# Editing a minibinder against a Uma2 family endonuclease

The target is a Uma2 family endonuclease from Hymenobacter, possibly a single domain of it.

Target sequence: METPAPEVSDYELERGKPRPSLNRALIQRNLLLLNAGLGADYLVLPELSLALDVQKAVPDVSVFPRGALDLSAEQISVTVVPRTAIEILSPTQVIPELLEKAKRYFAAGVQSYWMAVPDLRAVAVFSELGKYQYFYNGQTLTDPATGAEIAISQLFD

Starting binder sequence: MEVDEDFFESFLEEAEEFMEEGADLPENLRLFAVLLKLIQFAKKHGIDVDDFYDAYFRVMEELQ

Predicted structure:
């Protein structure tokens, strides 16, 4: 449901999320660097537009099996479903909005969905809507969909 | 700003209210929604994340 009380920028309308912040940029950088440890079998991409249904989605980070994307041609938006979609929660996003986005990812065939929550210094890793593991300070995040193993402390520093 | 008794009482009341607001959600989603709402409440009162977790786990024990 669209009920914008404050004016929504063109950036926010196109991407369905607020403008980037320093904190979000840092966490996105860390997500990219740490998931690069998955090795040559995976391609980890920031800010890729996904044409999964009528409305486009732009996860902060997407993880694909390498070879799933045609890198020989320019594409502004891809129709290939990532193995994992990762979103970094901003202070202005509300729970129903995030759950609707997760619903879209799982309906499209995403196998895991991460909600990184900077305020909690934590990540919820969903394997389906309503089923998640929660990882916070001192813990190691694990995601069976890719075999990811990431120390939570490294994500938020 | 540490978690004092007055803040904890307010925090517990907010947690109870948020649990009721999410009564129609599956339990795991309701608990996650409450967690997200409570951290915003704690930030409004200058509570850091470590003190938040201490208060949060205490509240969850009392709501059990």
């Amino acid at each position: 449901m669209e009920t914008p009380a404050p004016e929504v920028s063109d950036y926010e309308l196109e991407r369905g999320k607020p403008r980037p912040s320093l904190n979000r940029a840092l966490i996105q950088r860390n997500l990219l660097l740490l998931n690069a440890g998955l090795g040559a079998d995976y391609l980890v991409l920031p800010e890729l537009s996904l044409a999964l249904d009528v409305q486009k989605a732009v996860p902060d980070v997407s993880v694909f099996p390498r070879g799933a994307l045609d890198l020989s041609a320019e594409q502004i938006s891809v129709t290939v479903v990532p193995r994992t979609a990762i979103e970094i929660l901003s202070p202005t996003q509300v729970i129903p909005e995030l759950l609707e986005k997760a619903k879209r990812y799982f309906a499209a065939g995403v196998q895991s969905y991460w909600m990184a929550v900077p305020d909690l210094r934590a990540v919820a890793v969903f394997s389906e809507l309503g089923k998640y593991q929660y990882f916070y300070n001192g813990q190691t995040l694990t995601d069976p969909a890719t075999g990811a193993e990431i120390a939570i402390s490294q994500l938020f520093d | 700003m540490e978690v004092d008794e007055d803040f904890f009482e307010s925090f517990l009341e907010e947690a109870e209210e948020f649990m009721e607001e999410g009564a129609d959600l599956p339990e795991n989603l309701r608990l996650f929604a409450v967690l997200l709402k409570l951290i915003q409440f704690a930030k409004k009162h200058g509570i850091d994340v470590d003190d938040f977790y201490d208060a949060y786990f205490r509240v969850m024990e009392e709501l059990q």

All structures and binding changes here come from a computational model judging predicted interfaces, not from measurements.

## Trial 1: Asn28→Trp, Phe32→Ile, Ile39→Val

With Asn28→Trp, Phe32→Ile and Ile39→Val in its second helix, the binder ranks far worse than the starting design. Originally, Asn28 makes a backbone hydrogen bond to target Tyr132, Phe32 nestles among target Met115, Ala124, Phe126, Tyr132 and Tyr134, and Ile39 meets target Asp119 and Leu120. The variant cannot be placed reliably. Losing the well-surrounded Phe32 ring is a plausible cause, but the edits are not separated.

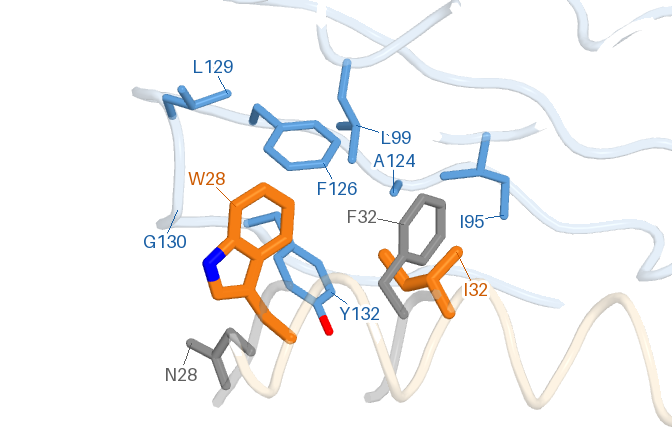
Phe32→Ile and Asn28→Trp near target Ala124, Phe126 and Tyr132, with old side chains gray, new ones orange and target residues blue. Throughout, dashed lines are the polar contacts of just the one model drawn; the text counts only contacts that most of the models share.

## Trial 2: Leu29→Phe

Leu29→Phe, also in helix 2, is predicted to bind far worse. The leucine rests against target Leu99 and Gly130, while the variant has no trustworthy binding position. Both side chains are hydrophobic, so the larger, rigid ring may be hard to accommodate in this particular sequence.

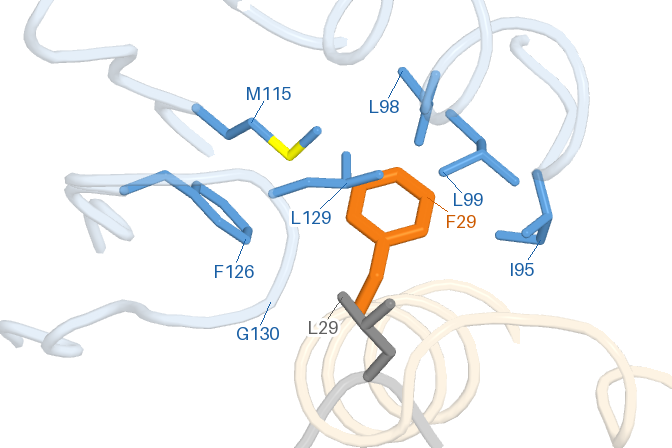
Leu29→Phe beside target Leu98, Leu99, Met115 and Phe126.

## Trial 3: Asn28→Asp, Leu35→Ala

Pairing Asn28→Asp with Leu35→Ala makes the modelled interaction far weaker. One edit puts a negative charge beside target Tyr132; the other trims a helix 2 leucine that reaches target Leu120 and Tyr134. Either could be costly, and no dependable complex emerges to distinguish them.

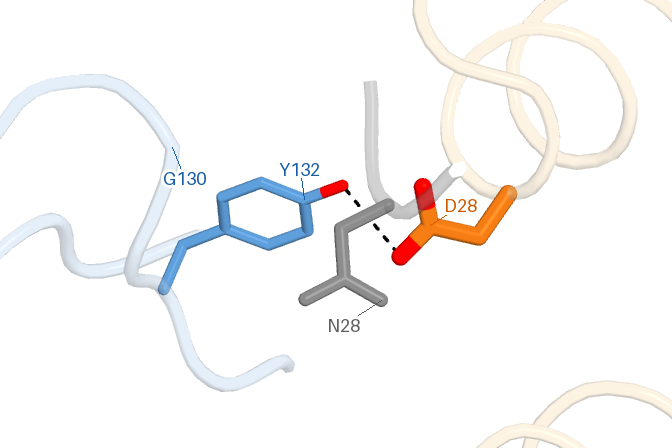
Asn28→Asp next to target Gly130 and Tyr132.

## Trial 4: Asn28→Asp

Asn28→Asp alone ranks worse. The aspartate still touches and hydrogen-bonds to target Tyr132, but the binder shifts. Its Leu29 trades target Gly130 for Tyr132 and Tyr134, and its Phe32 leaves target Met115 and Ala124. That disturbed packing may explain the decline, and the steeper fall in trial 3 suggests that Leu35→Ala adds a cost there.

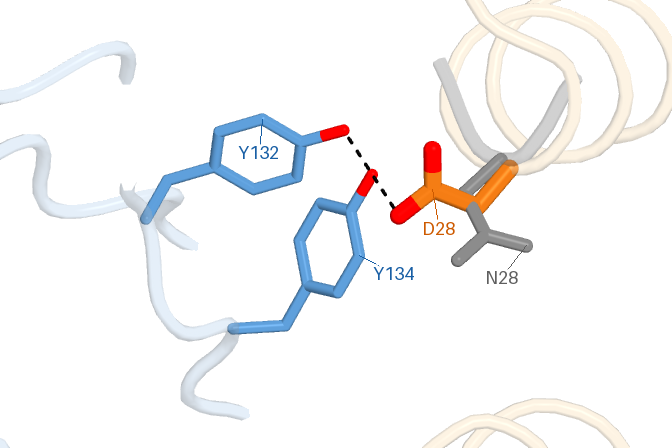
Asn28→Asp near target Tyr132 and Tyr134, with the old binder laid onto the new pose.

## Trial 5: Ile39→Gly, Tyr53→His

The design with Ile39→Gly in helix 2 and Tyr53→His in helix 3 is expected to be a stronger binder, and it becomes the parent sequence for the next edits. Gly39 gives up the isoleucine's contact with target Asp119 and only grazes Leu120. His53 loses the tyrosine's hydrogen bond to the target Leu120 backbone but keeps the one to Tyr134, fitting against Leu120, Tyr134 and Tyr136.

A smaller polar ring may suit this patch, or removing bulk at 39 may let the helix settle; neither edit can take sole credit.

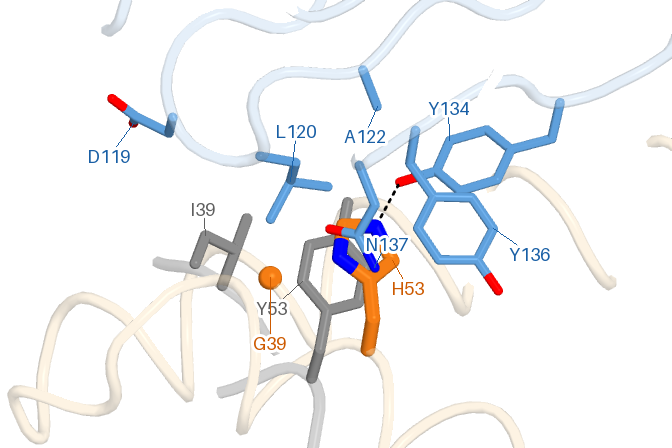
Tyr53→His and Ile39→Gly with target Asp119, Leu120, Tyr134 and Tyr136.

## Trial 6: Leu31→Ile, Leu35→Ala, His53→Leu

Leu31→Ile, Leu35→Ala and His53→Leu together rank far worse than the new parent sequence, with no credible placement on the target. Binder Leu31 only brushes target Tyr132, so suspicion falls on the other two edits. Both affect partners of target Tyr134: alanine has less reach than Leu35, and leucine cannot supply the His53 hydrogen bond.

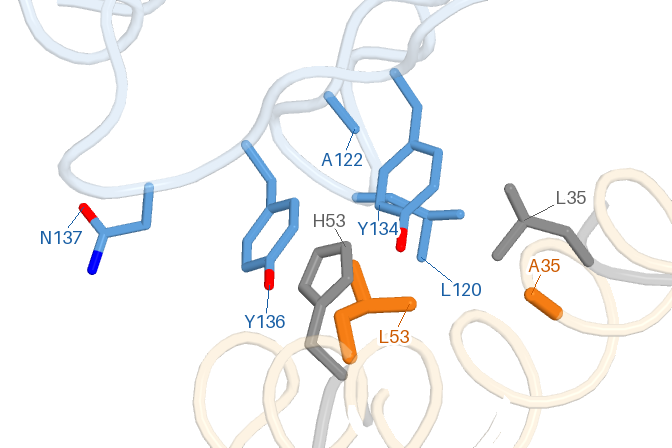
His53→Leu and Leu35→Ala around target Leu120, Tyr134 and Tyr136.

## Trial 7: Leu31→Arg, Leu35→Arg, Leu36→Tyr

The modelled interaction gets weaker with Leu31→Arg, Leu35→Arg and Leu36→Tyr along helix 2. Like the leucines, Arg31 skims target Tyr132 and Arg35 lies against target Tyr134. Tyr36 adds target Leu89 to existing contacts with Ile95 and Val117. However, binder His53 loses target Leu120 and its hydrogen bond to Tyr134, so the bulkier side chains may unsettle the neighboring helix.

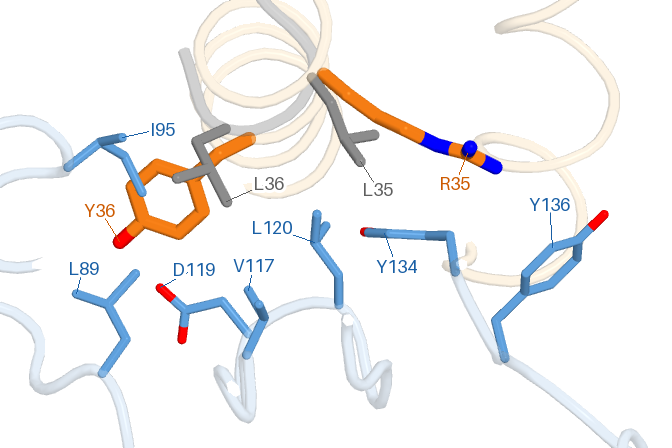
Leu36→Tyr and Leu35→Arg with target Leu89, Ile95, Val117 and Tyr134.

## Trial 8: Leu31→Lys, Phe32→His, Leu35→Gln

A far weaker binder is expected from Leu31→Lys, Phe32→His and Leu35→Gln. In the parent sequence, Phe32 sits among target Met115, Ala124, Phe126 and Tyr132, and Leu35 covers target Tyr134. The variant's contacts are too uncertain to read, but polar groups are costly to remove from water and probably suit this largely hydrophobic surface poorly.

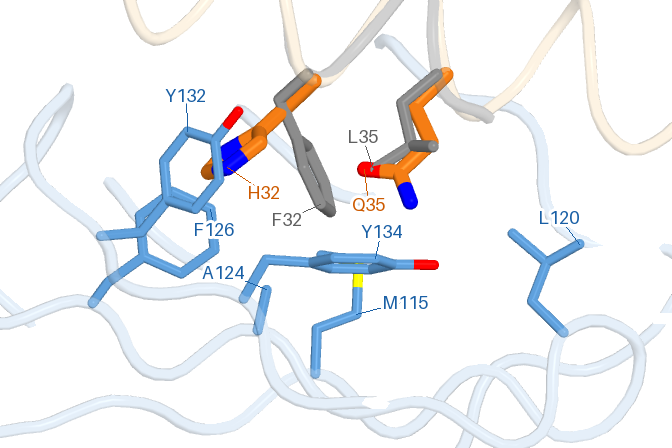
Phe32→His and Leu35→Gln near target Met115, Phe126 and Tyr134, with the variant laid onto the parent sequence's pose.

## Trial 9: Phe52→His

Phe52→His, in helix 3, is predicted to bind far worse. The phenylalanine leans on target Leu120, whereas the variant finds no reliable arrangement. Histidine keeps a ring but is smaller and more polar, which likely makes it a poor partner for a leucine side chain.

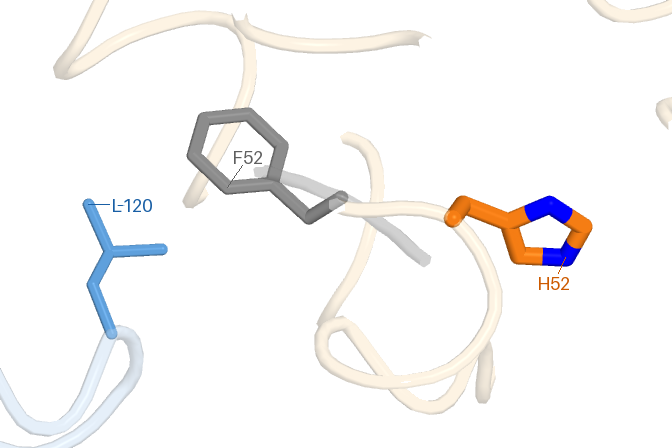
Phe52→His beside target Leu120, with the variant laid onto the parent sequence's pose.

## Trial 10: Ala33→Leu, His53→Phe

Combining Ala33→Leu with His53→Phe gives a design that ranks far worse and cannot be positioned with confidence. Binder Ala33, in helix 2, lightly touches target Ile95, and leucine might crowd that spot. Phenylalanine at 53 remains aromatic but cannot reproduce the hydrogen bond to target Tyr134. Either edit could be responsible.

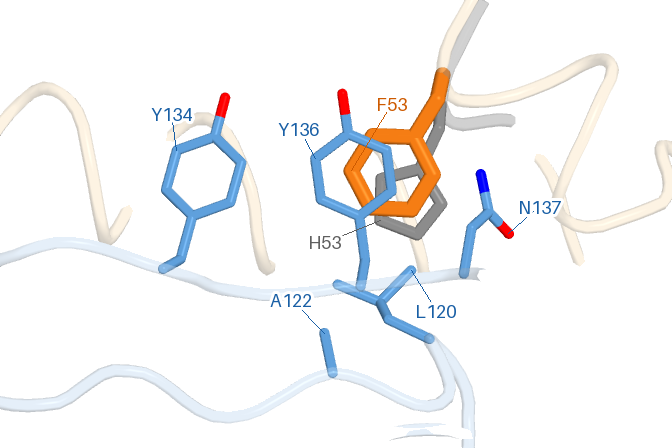
His53→Phe among target Leu120, Tyr134 and Tyr136.

## Trial 11: Asn28→Asp

On the current parent sequence, Asn28→Asp leaves predicted binding about the same, and it is not kept. Asn28 here touches target Gly130 and hydrogen-bonds to its backbone. Aspartate drops that bond but touches both Gly130 and Tyr132, apparently an even trade. The contrast with trial 4 shows that an edit's effect depends on its background.

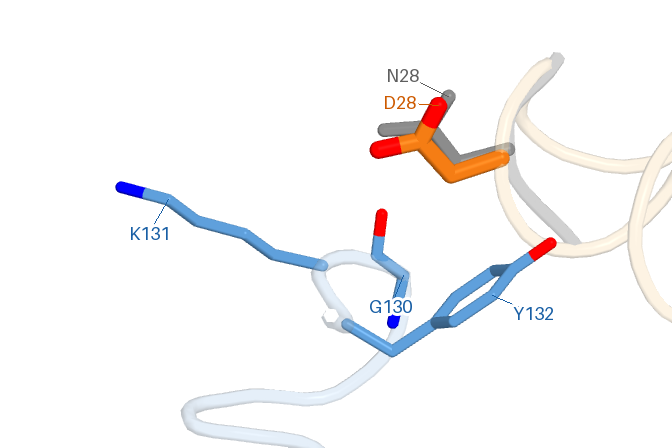
Asn28→Asp alongside target Gly130, Lys131 and Tyr132.

## Trial 12: Phe52→Ala

Phe52→Ala weakens the modelled interaction. Alanine hardly reaches target Leu120, which the ring covers. Binder Leu35 picks up contact with that leucine and binder Val49 meets target Arg121, but these gains seem not to compensate. Since histidine fares worse still, polarity at 52 may cost more than lost bulk.

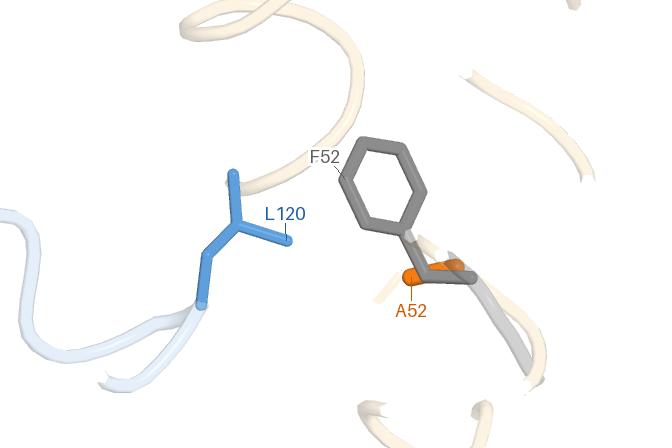
Phe52→Ala opposite target Leu120.

## Trial 13: Leu36→Phe

With Leu36→Phe, the design is predicted to bind worse. The ring retains target Ile95 and Val117 and adds Leu89, while binder Lys37 loses its contact with target Ile95. Other contacts are gained, so the contacts do not readily explain the result. Together with trial 7, it hints that leucine fits here better than an aromatic ring.

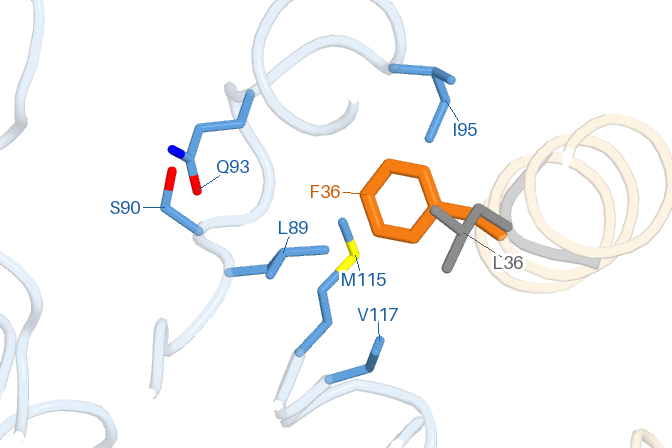
Leu36→Phe with target Leu89, Ile95 and Val117.

## Trial 14: Leu29→Phe

Leu29→Phe now ranks better and joins the parent sequence. The leucine lies against target loop residues Leu129 and Gly130. Phenylalanine instead reaches target Leu98 and Leu99 on a helix and Met115 and Phe126 on strands. Filling this hydrophobic cluster probably outweighs the contacts with target Ile95 that binder Leu36 and Lys37 lose.

The same edit ranks far worse in trial 2. The backgrounds differ only by Ile39→Gly and Tyr53→His, so one or both apparently let the binder accommodate the ring.

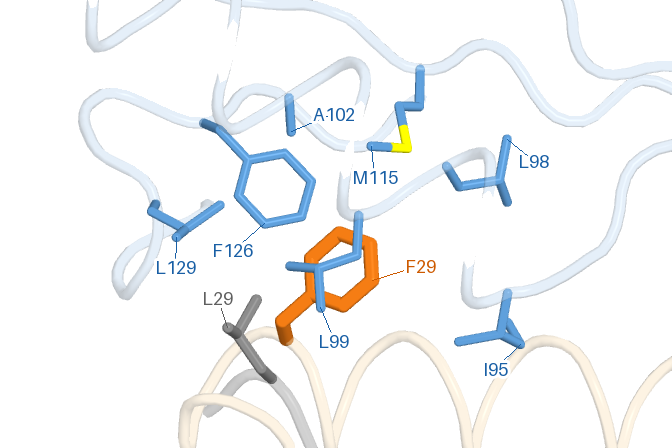
Leu29→Phe amid target Leu98, Leu99, Met115, Phe126 and Leu129.

## Trial 15: Leu12→Lys, Asn28→Asp, Gln40→Lys

The modelled interaction gets stronger with Leu12→Lys, Asn28→Asp and Gln40→Lys, and all three are carried forward. Position 12, in helix 1, has no persistent target contact before or after. Asp28 stays against target Gly130, Lys131 and Tyr132, but its hydrogen bond moves from the backbone of Gly130 to that of Tyr132. In helix 2, Lys40 bonds to the backbone of target Pro91, where glutamine had no lasting contact.

Aspartate can accept a bond from a backbone NH, and lysine can donate one to a carbonyl. Either may help, though the trial isolates neither.

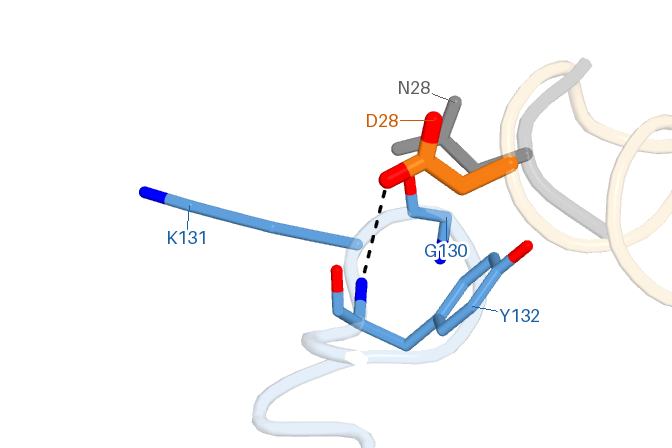
Asn28→Asp against target Gly130, Lys131 and Tyr132.

## Trial 16: Phe29→Ile, Val49→Met, Phe57→Gln

Phe29→Ile, with Val49→Met and Phe57→Gln in helix 3, is expected to give a far weaker binder. Ile29 touches target Leu99 and Leu129 but no longer reaches Leu98, Met115 or Phe126. Met49 keeps valine's contact with target Leu120. Gln57 merely grazes target Tyr136, where phenylalanine engages both Tyr134 and Tyr136. Removing either or both rings is the likely cost.

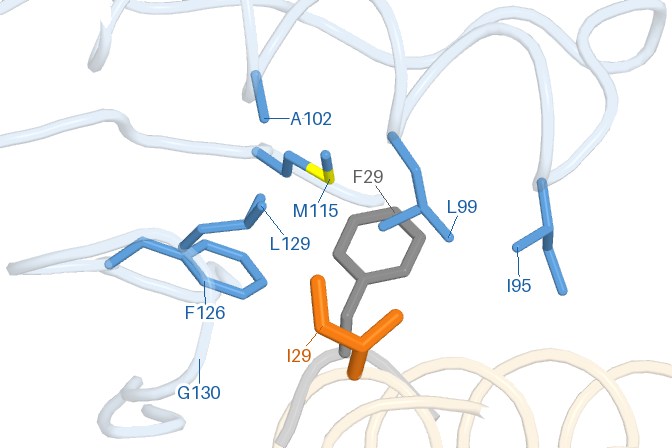
Phe29→Ile near target Leu99, Met115, Phe126 and Leu129.

## Trial 17: His53→Met

His53→Met alone ranks far worse. Methionine preserves contact with target Leu120 and Tyr136 but loses both the packing and the hydrogen bond with Tyr134. A new salt bridge from binder Asp50 to target Arg121 does not rescue it. This suggests that position 53 needs a ring able to hydrogen-bond, consistent with trials 6 and 10.

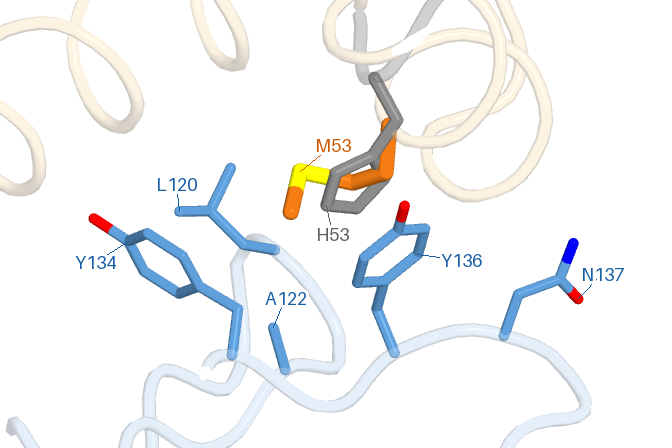
His53→Met facing target Leu120, Tyr134 and Tyr136.

## Trial 18: Gly22→His, Glu61→Asp

Predicted binding is essentially unchanged by Gly22→His and Glu61→Asp, so the parent sequence stays. His22, in helix 1, gains a contact with target Ile95 that glycine lacks, while position 61 in helix 3 has no stable partner either way. Binder Pro26 loses target Leu99 and binder Leu35 loses target Leu120, perhaps offsetting the gain.

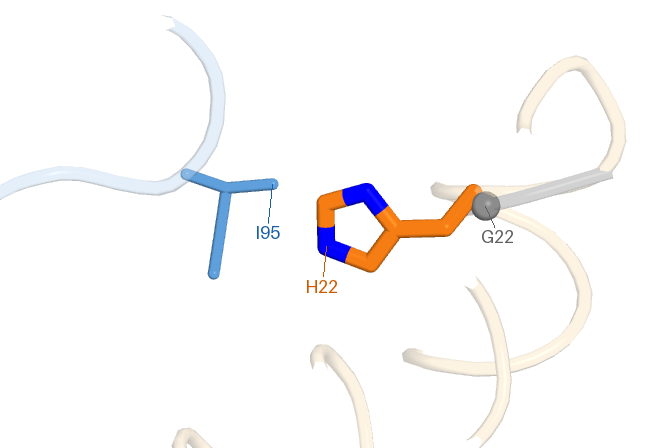
Gly22→His next to target Ile95.

## Trial 19: Leu25→Arg, Phe29→Gln, Phe52→Tyr

The variant with Leu25→Arg, Phe29→Gln and Phe52→Tyr is predicted to bind far worse. In the binder's loop, Arg25 loses leucine's faint contacts with target Ile95 and Leu99. Gln29 meets target Pro96 and Leu99 but abandons Leu98, Met115 and Phe126, while Tyr52 still rests on target Leu120. Withdrawing the ring at 29 from its hydrophobic cluster seems the likeliest cause, though the other edits may contribute.

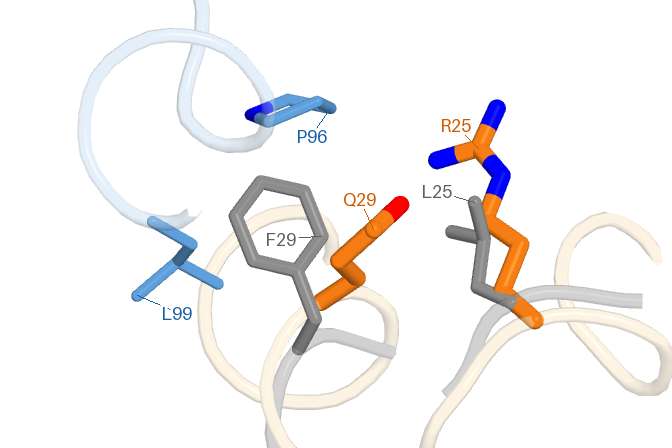
Phe29→Gln and Leu25→Arg near target Pro96 and Leu99, with the old binder laid onto the new pose.

## The final design

The best design is the one from trial 15, which ranks far better than the start and has a confidently predicted interface. It carries Leu12→Lys, Asn28→Asp, Leu29→Phe, Ile39→Gly, Gln40→Lys and Tyr53→His.

Final binder sequence: MEVDEDFFESFKEEAEEFMEEGADLPEDFRLFAVLLKLGKFAKKHGIDVDDFHDAYFRVMEELQ

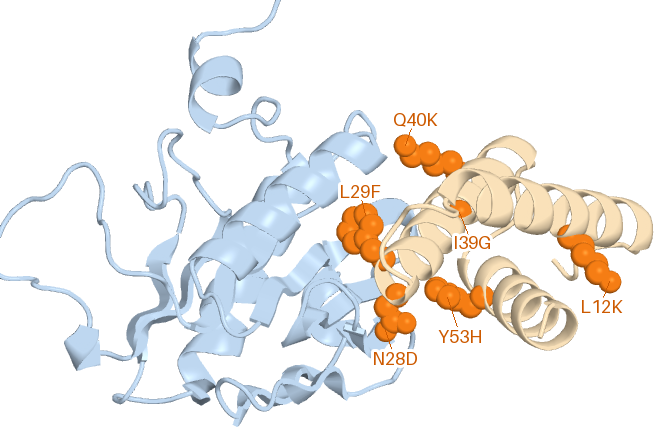
The whole final complex, with the target pale blue, the binder pale orange and side chains that differ from the start as orange spheres.

## What this target wants from a binder

The predictions favor a hydrophobic face on helix 2, centered on two aromatic rings. Phe29 contacts target Leu98, Leu99, Met115 and Phe126, while Phe32 lies across target Met115, Val117, Ala124, Phe126 and Tyr132. Leucines at binder positions 35 and 36 extend that face. On helix 3, they favor nonpolar Phe52 against target Leu120 and a hydrogen-bonding ring, His53, at target Tyr134, with binder Val49 and Phe57 adding packing.

Polar contacts border this core in the best model: Asp28 and Lys40 bond to the target backbone at Tyr132 and Pro91, and Lys43 forms a salt bridge with target Asp119. Their individual benefits are not established.

The predictions disfavor histidine or alanine at 52, phenylalanine at 36, and side chains at 53 that give up the bond to target Tyr134. Combined edits also argue against smaller or polar replacements at 29, 32 and 35. Finally, these preferences depend on context: Phe29 is favored with Gly39 and His53 in place, but strongly disfavored in the starting design.